Scientist: The target is the protein FAR-RED ELONGATED HYPOCOTYL 3-like, from Beta vulgaris subsp. vulgaris.

Target sequence: MLYPQGHRQISGLSPYAKKLVGELTTAHVKPRHIMKAIEGAFPSLKPNMRYIYNCRDMLRRERSEDRNAAQEFLHQAVQNNYLFWLDSDEMGRVTHTFIAHPTSVNLVSTYLHVIYIDAMYKTNKYLYPLVEIVGVKPTNKNFLVVWALLQHEDAESYRWMLSTLKNLIGCVTPNVIVSDRDLALCKYISEVFPTSAHLLCT

Starting minibinder: MPFSADKPGYQATFTKDGAILNFGGQKALMDKKFAEIFLFIFAKNEKDAEESLKRLKKKLDKSPNGLVSMKDVFEIILEVYQ

Folding the sequences together gives this model.
Amino acid sequence: MLYPQGHRQISGLSPYAKKLVGELTTAHVKPRHIMKAIEGAFPSLKPNMRYIYNCRDMLRRERSEDRNAAQEFLHQAVQNNYLFWLDSDEMGRVTHTFIAHPTSVNLVSTYLHVIYIDAMYKTNKYLYPLVEIVGVKPTNKNFLVVWALLQHEDAESYRWMLSTLKNLIGCVTPNVIVSDRDLALCKYISEVFPTSAHLLCT
Amino acid sequence: MPFSADKPGYQATFTKDGAILNFGGQKALMDKKFAEIFLFIFAKNEKDAEESLKRLKKKLDKSPNGLVSMKDVFEIILEVYQ
């Protein structure tokens, strides 16, 4: 038997390109846009789309293991005195929440290459935006940093959330922020993190 | 670098015994919609979500203003999560 097709990596991605593919896949960037980002960042590479799909499939399996991240976040919150911020209306009713774990904030401050901000308003029957802010470890595993529930999809709500995030992570700025196409969110990402590359998912 | 002017005057600590809320001496209250979304977010599955909603309904039925404290909501989450 000849040697296996282990030389697939010679025609594939460099270690740094593979790491970026993993980070962008965790951030839900479409493969076509991952290809464009890899081609732009590593112009001498000619990435194989099948290899990118294979990397995404492997990372998708790992994210399935992390699908209970909200449950683990809550369990850790019980054990570790989570921090959270609230905004309220004139009657004292909660309008916005922002929950962060200090350990996850430290991880983001240490490994601040890619974060993704995902507004998942269709996941509840009241269509309130649920926003997850997720970091990516060097091992291409994600970790939840912030869980935010906002009453409105408006500029003031997103500004409040992003300002709170900036205060938590301090002077450190992510290299890449991935978000959906929400116009208010995109505007305030550019305002609060002007030096970060901003990519859109889906 | 200072924290922003919208730095919360509210801070909460989430513990195994419940949540402790610090709002400059005020308690944070949730209406039904907001509390239900919180419970749905942290549910492992539909069965746990249904159980949490049943417990929330009991709390709200006893509430004279239709509001529930965040402490009660977190206690429901912790009871059902286990």

Every structure and outcome here is a computed prediction, with no binding measurements behind it.

Would the binder mutations Tyr10→Asp/Phe34→Tyr/Ile37→Ala be expected to raise or lower binding?

Colleague: Raise it greatly, most likely, so this mutant becomes the current lead. In the binder's first helix, Tyr34 keeps most of phenylalanine's packing and adds hydrogen bonds to target Thr97 and the backbones of Thr97 and Leu149. Nearby, the smaller Ala37 still meets target Tyr126 and Tyr128, while Asp10 gives up a loop contact with target Leu86. The new hydroxyl may anchor the helix, but the pose shifts and no mutation can be credited alone.

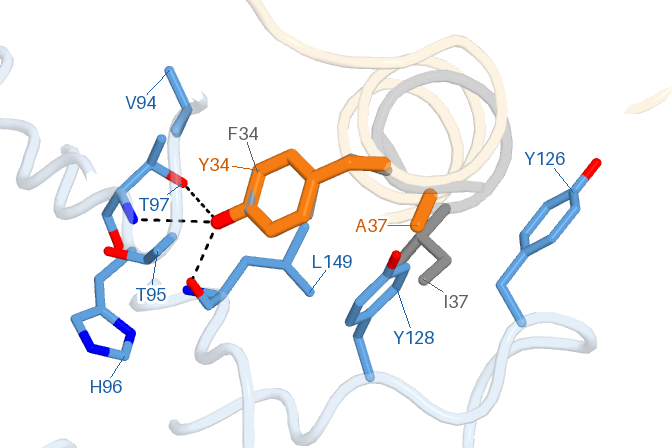
Phe34→Tyr and Ile37→Ala near target Thr97, Tyr126, Tyr128 and Leu149, with old side chains gray, new ones orange and target residues blue. In every panel, a dashed line is a polar contact in that particular model; the description keeps to bonds found in a majority of the models.

Scientist: Is binding preserved when Ala5→Pro/Leu29→Glu/Phe40→Ala is added?

Colleague: Preserved and improved, by prediction, and all three are carried forward. In the binder's opening loop, Ala5 only grazed the target, whereas Pro5 rests against target Asn80 and Tyr82, perhaps also stiffening the loop. Glu29, in the third strand, keeps its backbone hydrogen bonds to target Gly92 and Val94. Ala40 loses phenylalanine's contact with target Tyr126, which seems dispensable.

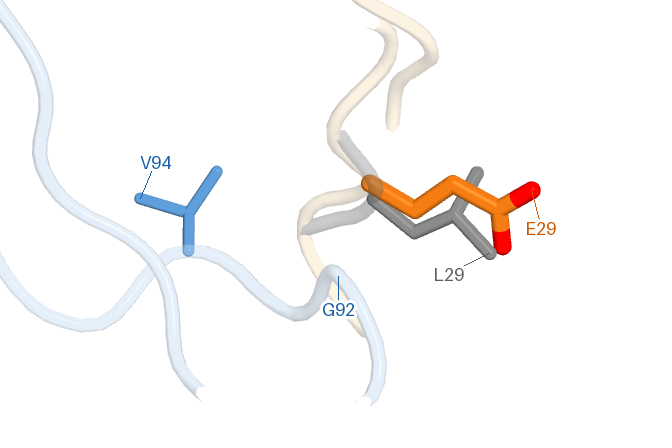
Leu29→Glu beside target Gly92 and Val94.

Scientist: Could Phe3→Ala/Glu29→Ser/Met30→Tyr cost the binder some of its grip?

Colleague: Yes, the predicted grip loosens sharply. Binder Phe3 lay against target Tyr82 and Phe84 and paired with the Phe84 backbone; alanine does neither, and Pro5 loses its contacts as the pose moves. Ser29 retains the strand pairing, and Tyr30 even adds a hydrogen bond to target Thr97, so the released loop is the likelier cause.

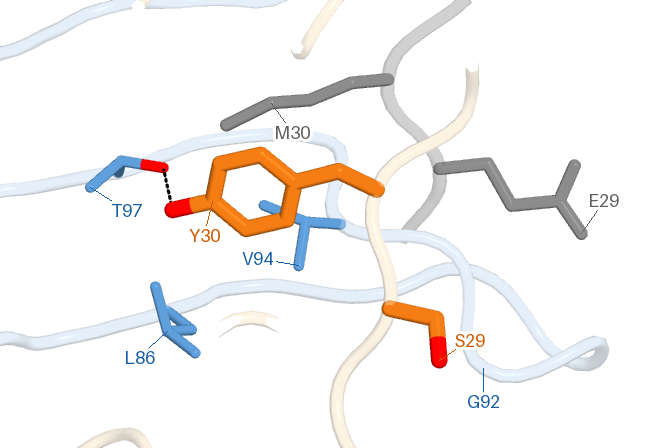
Glu29→Ser and Met30→Tyr near target Leu86, Gly92, Val94 and Thr97, with the old binder laid onto the new pose.

Scientist: Against the current lead, should Pro5→Tyr/Ala37→Asp/Glu75→His raise or lower binding?

Colleague: Lower it, most likely. Tyr5 only skims the site proline occupied, and His75, in the binder's third helix, loses touch with target Val78. Asp37 gains hydrogen bonds to the backbones of target Leu127 and Tyr128, but placing a charge among target Tyr126, Tyr128 and Leu149 may cost more than they repay.

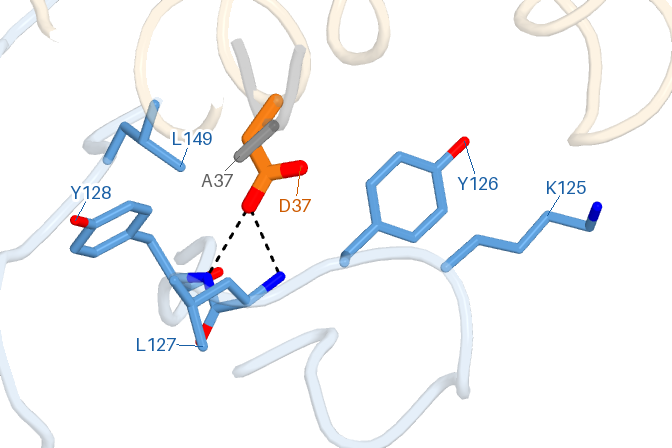
Ala37→Asp among target Tyr126, Leu127, Tyr128 and Leu149.

Scientist: Does binding survive Met30→Leu/Lys33→Glu/Ala37→Arg?

Colleague: It is predicted to fall steeply. Leu30 still meets target Val94, but Glu33 largely loses lysine's packing against target Tyr126 and Tyr128. Arg37 reaches both rings and bonds to the Tyr128 backbone, yet the pose shifts and binder Phe3 leaves target Phe84. Both charged replacements at 37 appear in weaker mutants, suggesting that a small, neutral residue fits better.

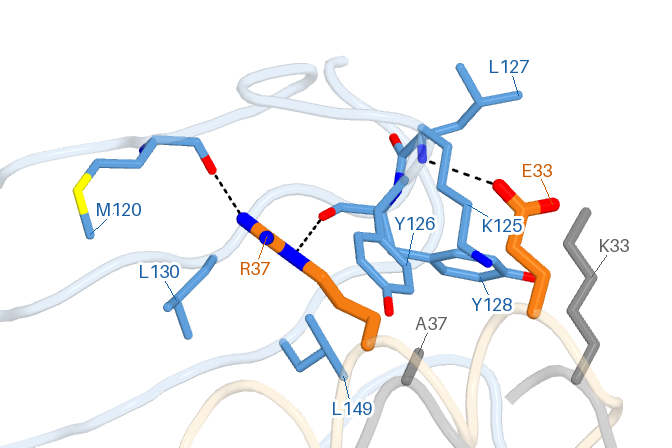
Ala37→Arg and Lys33→Glu near target Tyr126, Tyr128 and Leu149.

Scientist: Might Pro5→Leu/Asp31→Leu/Lys71→Gln loosen the binder's hold?

Colleague: Yes, considerably, in the model. Leu5 hardly reaches target Asn80, and Gln71 loses the packing and backbone hydrogen bond that lysine made with target Val78. Leu31, in a loop, picks up target Arg93, but the binder shifts and its Lys33 leaves the target tyrosines. As with tyrosine, a larger residue at 5 fails to reproduce proline's fit.

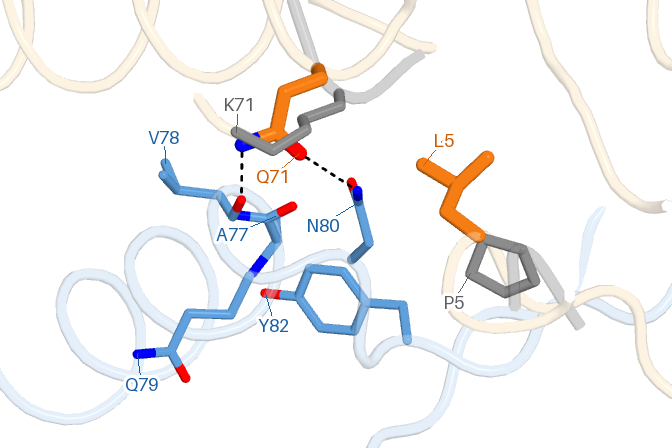
Pro5→Leu and Lys71→Gln near target Val78, Gln79, Asn80 and Tyr82.

Scientist: Which way would Pro2→Ala/Tyr34→Glu be expected to move binding?

Colleague: Far down, and no reliable bound arrangement emerges, so there are no new contacts to read. In the current lead, binder Pro2 rests on target Trp85, while Tyr34 combines packing on target Val94, Tyr128 and Leu149 with hydrogen bonding. Glutamate would plausibly put a charge where that ring belongs, though the proline's loss may contribute.

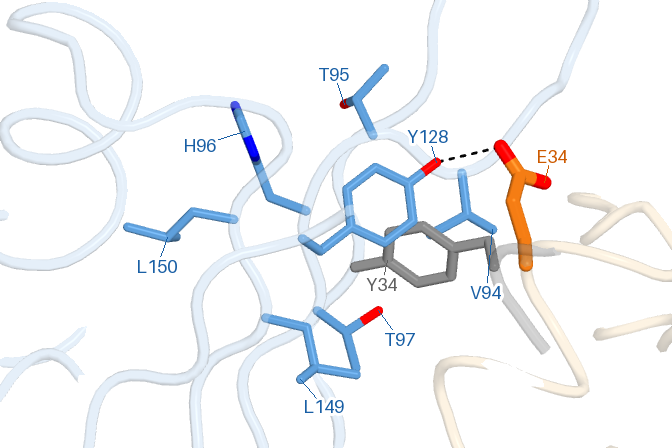
Tyr34→Glu with target Val94, Thr97, Tyr128 and Leu149.

Scientist: Is binding retained with Leu21→Tyr/Asp31→Ile/Lys33→Met?

Colleague: No, it is predicted to be much reduced, again without a trustworthy pose. Leu21, in the binder's second strand, touched target Phe84 and Leu86, and tyrosine might crowd that spot. The other mutations strip charges from binder residues near target Tyr128, but the contacts cannot say which change matters.

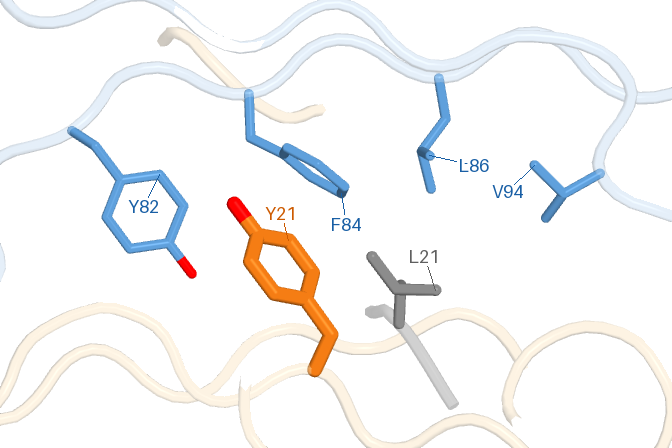
Leu21→Tyr with target Tyr82, Phe84, Leu86 and Val94.

Scientist: Could Phe42→Thr/Glu75→Asp weaken the grip?

Colleague: Yes, the modelled grip is far weaker. Phe42, in the binder's first helix, spans a hydrophobic patch of target Phe73, Leu74, Ile99 and Trp147. Threonine reaches only the tryptophan, probably leaving the patch underfilled. Asp75 still touches target Val78, although binder Lys71 loses its hydrogen bond there.

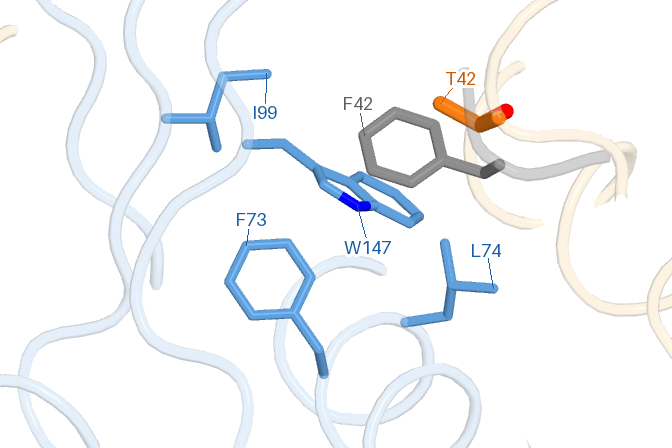
Phe42→Thr facing target Phe73, Leu74, Ile99 and Trp147.

Scientist: Would Asp31→Ser/Tyr34→Lys/Phe38→Tyr be likely to strengthen or weaken binding?

Colleague: Weaken it, most likely. Lys34 finds hydrogen bonds to target Gln151 and the Thr95 backbone, but abandons tyrosine's bonds to Thr97 and Leu149. One helical turn along, Tyr38 keeps target Phe84 but loses Thr97. Ser31 stays peripheral, like the aspartate. Polar contacts alone seem a poor substitute for the ring at 34.

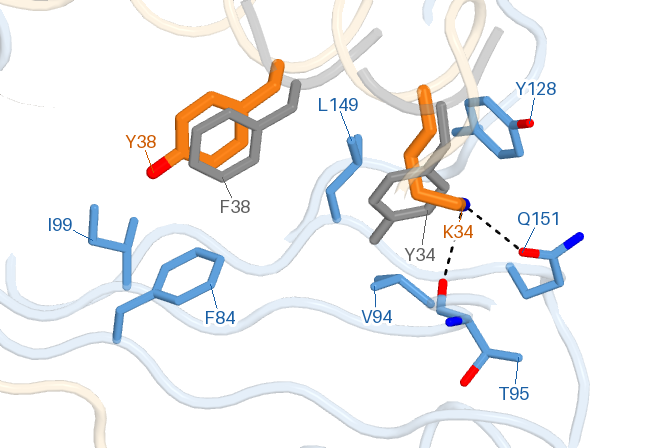
Tyr34→Lys and Phe38→Tyr near target Phe84, Thr95, Leu149 and Gln151.

Scientist: Does binding hold up in the Ile41→Glu/Ile77→Ala mutant?

Colleague: No, the prediction is a large drop. Binder Ile41 sat against target Leu130, Trp147 and Leu149. Glutamate hydrogen-bonds to target Thr123 and Asn124 but leaves Leu149, and its charge probably suits this oily surface badly. Ala77 loses the third helix's isoleucine contact with target Leu74, and the pose shifts, detaching binder Phe3 from target Phe84.

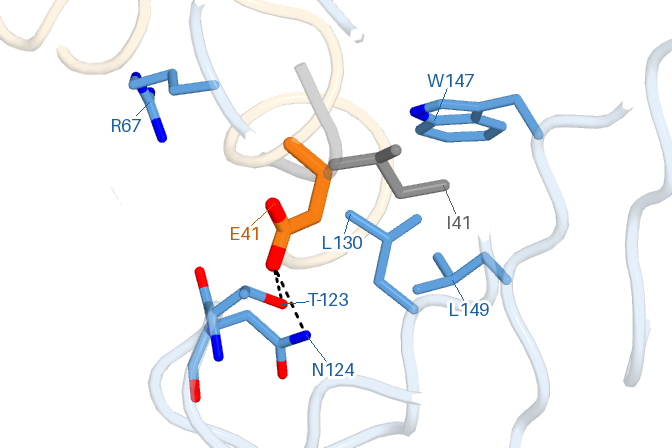
Ile41→Glu near target Thr123, Asn124, Leu130, Trp147 and Leu149.

Scientist: Could Ala28→Leu/Asn65→Asp cost the binder any grip?

Colleague: No, the predicted grip tightens, and this mutant becomes the current lead. Ala28, in the binder's third strand, only brushed the target; leucine settles against target Leu86, Gly92 and Val94, while binder Leu21 and Phe23 ease off Leu86. Loop position 65 makes no lasting contact either way, so better hydrophobic filling at 28 is the likelier explanation, though it isn't isolated.

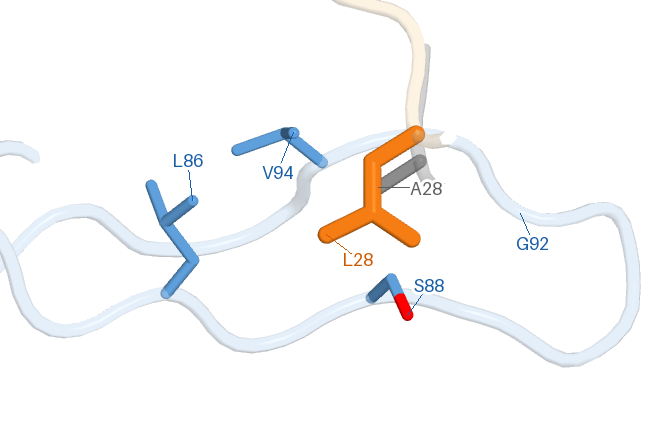
Ala28→Leu beside target Leu86, Ser88, Gly92 and Val94.

Scientist: Relative to that lead, should Phe3→Ser/Glu29→Ala/Phe42→Ile raise or lower binding?

Colleague: Lower it a great deal, most likely. Ser3 gives up the hold on target Tyr82 and Phe84, and Ile42 keeps target Leu74 and Trp147 but misses Phe73 and Ile99. Even a hydrophobic replacement seems to lack phenylalanine's reach. Ala29 preserves the strand pairing, as expected for bonds made through the backbone.

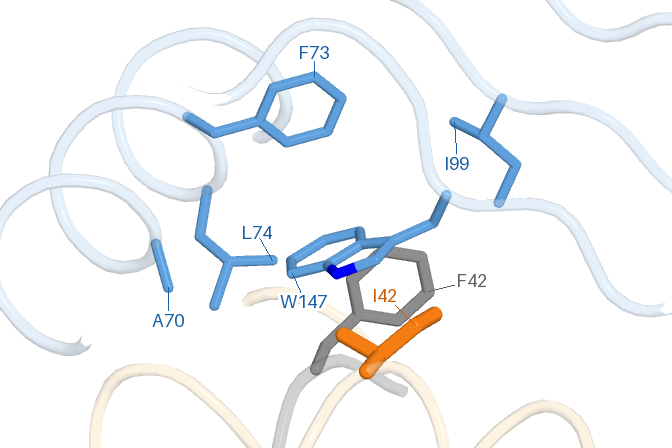
Phe42→Ile facing target Phe73, Leu74, Ile99 and Trp147.

Scientist: Is binding preserved with Lys33→Glu/Leu78→Glu?

Colleague: No, it's predicted to be reduced. Glu33 stays against target Tyr126 and Tyr128 this time, though it lacks the positive charge that aromatic faces often favor. In the binder's third helix, Glu78 adds a hydrogen bond to target His75 but brings a charge beside Leu74 and Val78, where leucine probably sits more comfortably.

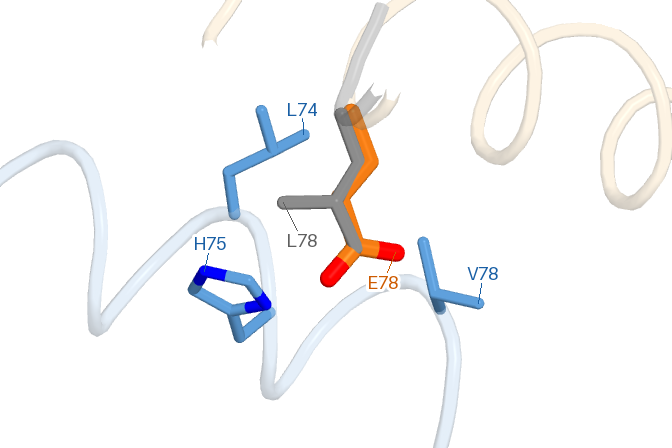
Leu78→Glu beside target Leu74, His75 and Val78.

Scientist: Might Asp31→Glu/Leu78→Phe slacken the grip?

Colleague: Yes, the computed grip slackens. Phe78 touches target Leu74, His75 and Val78 just as leucine did, and Glu31 loses only a glancing contact with target Tyr128. The contacts don't explain the decline.

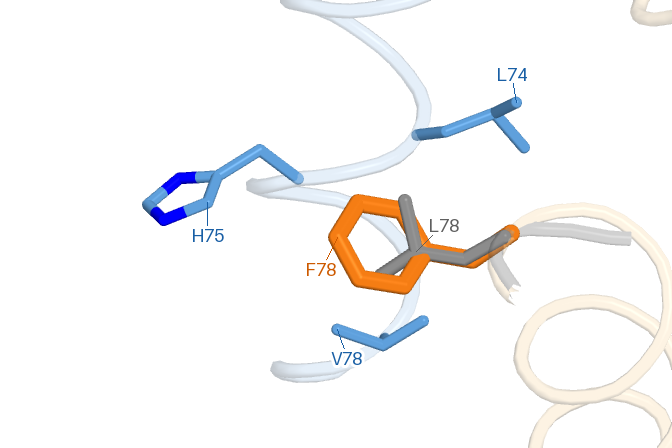
Leu78→Phe beside target Leu74, His75 and Val78.

Scientist: Would Leu21→Gly/Phe23→Lys/Glu75→Asn be expected to help or hurt binding?

Colleague: Hurt it badly, most likely. Binder Leu21 and Phe23 only skim target Leu86 in the current lead; Gly21 loses contact and Lys23 grazes target Ser88. Asn75 leaves target Val78. The pose shifts and the opening loop sheds contacts, so the two hydrophobic strand residues may matter mainly for supporting the binder's own fold.

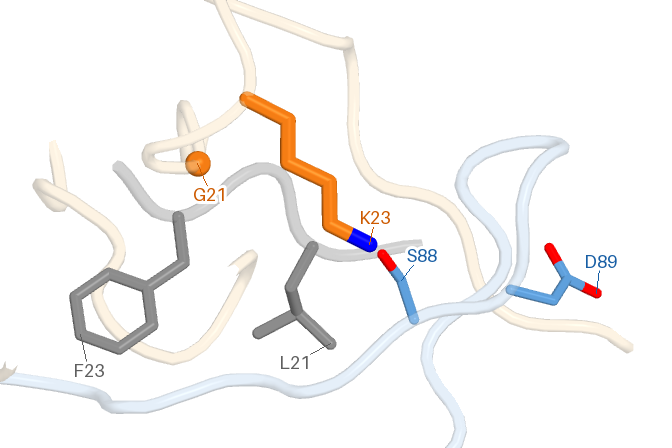
Phe23→Lys and Leu21→Gly near target Ser88 and Asp89, with the old binder laid onto the new pose.

Scientist: Is binding maintained with Phe38→Trp/Tyr81→Leu?

Colleague: No, the model has it reduced. Trp38 keeps phenylalanine's partners and adds target Leu149, but binder Phe42 loses target Ile99, possibly through crowding. At the end of the third helix, Leu81 trades tyrosine's hydrogen bond with target Asn68 for a backbone one to target Arg67. Either mutation could be responsible.

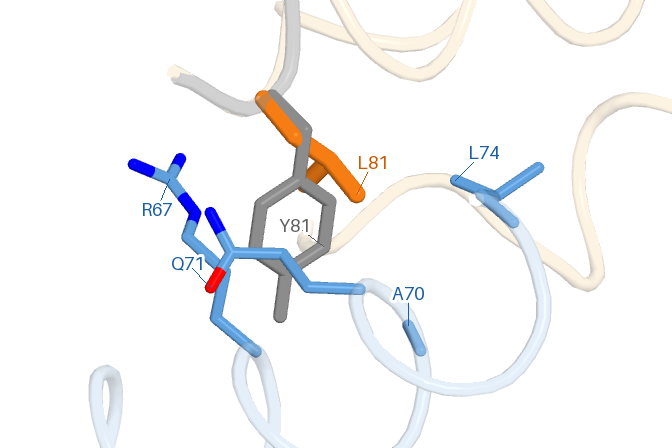
Tyr81→Leu near target Arg67, Ala70, Gln71 and Leu74, with the old binder laid onto the new pose.

Scientist: Could Ala40→Leu/Glu46→His cost some grip?

Colleague: Yes, the grip is predicted to loosen. Leu40 merely brushes target Tyr126, much as alanine did. His46, in the binder's second helix, removes a negative charge loosely facing target Lys125, and binder Lys33 slips off target Tyr128. These small changes offer only a tentative explanation.

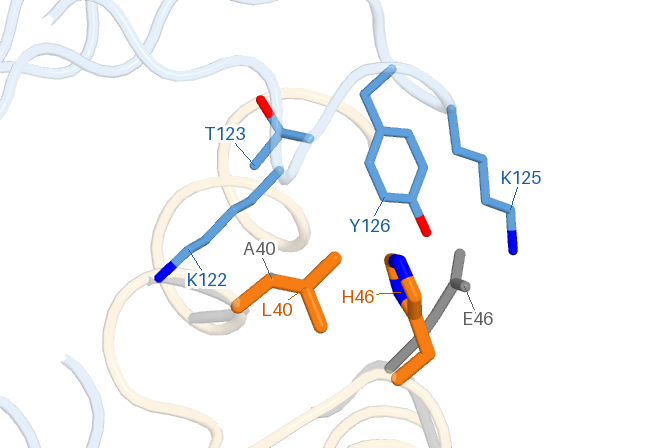
Glu46→His and Ala40→Leu near target Lys122, Thr123, Lys125 and Tyr126.

Scientist: Which design comes out best overall?

Colleague: The one carrying Ala5→Pro/Tyr10→Asp/Ala28→Leu/Leu29→Glu/Phe34→Tyr/Ile37→Ala/Phe40→Ala/Asn65→Asp. It is predicted to bind far better than the starting design, with a confidently modelled interface.

Its sequence: MPFSPDKPGDQATFTKDGAILNFGGQKLEMDKKYAEAFLAIFAKNEKDAEESLKRLKKKLDKSPDGLVSMKDVFEIILEVYQ

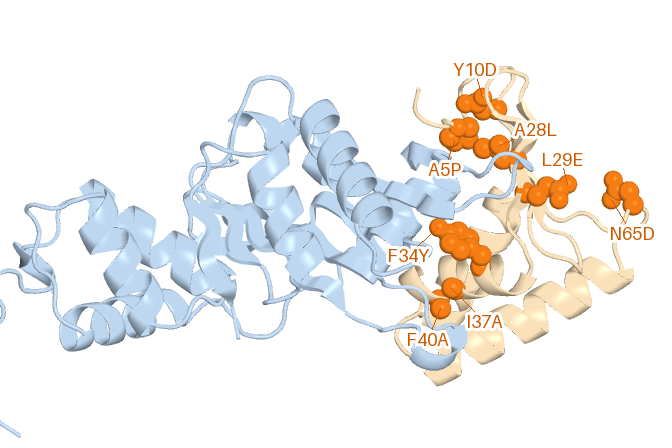
The whole final complex, with the target pale blue, the binder pale orange and side chains that differ from the start as orange spheres.

Scientist: So what does this target want from a binder?

Colleague: With the caveat that mutations always came in groups, the predictions favor a first helix that lays hydrophobic side chains across the target. That means phenylalanines at binder positions 38 and 42, covering target Phe84, Ile99, Phe73 and Leu74, and isoleucine at 41 against target Leu130, Trp147 and Leu149. Position 34 suits tyrosine, which both packs and hydrogen-bonds around target Thr97. Beside target Tyr126 and Tyr128, alanine at 37 and lysine at 33 fare best.

Around that core, they favor binder Phe3 and Pro5 against target Tyr82, and Leu28 against target Leu86 and Val94, next to a backbone pairing at 29 that persists with varied side chains. The binder's Ile77 and Leu78 cover target Leu74, while its Lys71 and Tyr81 supply hydrogen bonds at the edges.

They disfavor shrinking binder Phe3 or Phe42, enlarging Pro5, stripping the hydrophobic side chains at 21 and 23, and putting charges at 34, 37, 41 or 78, even when the charged residue gains a hydrogen bond.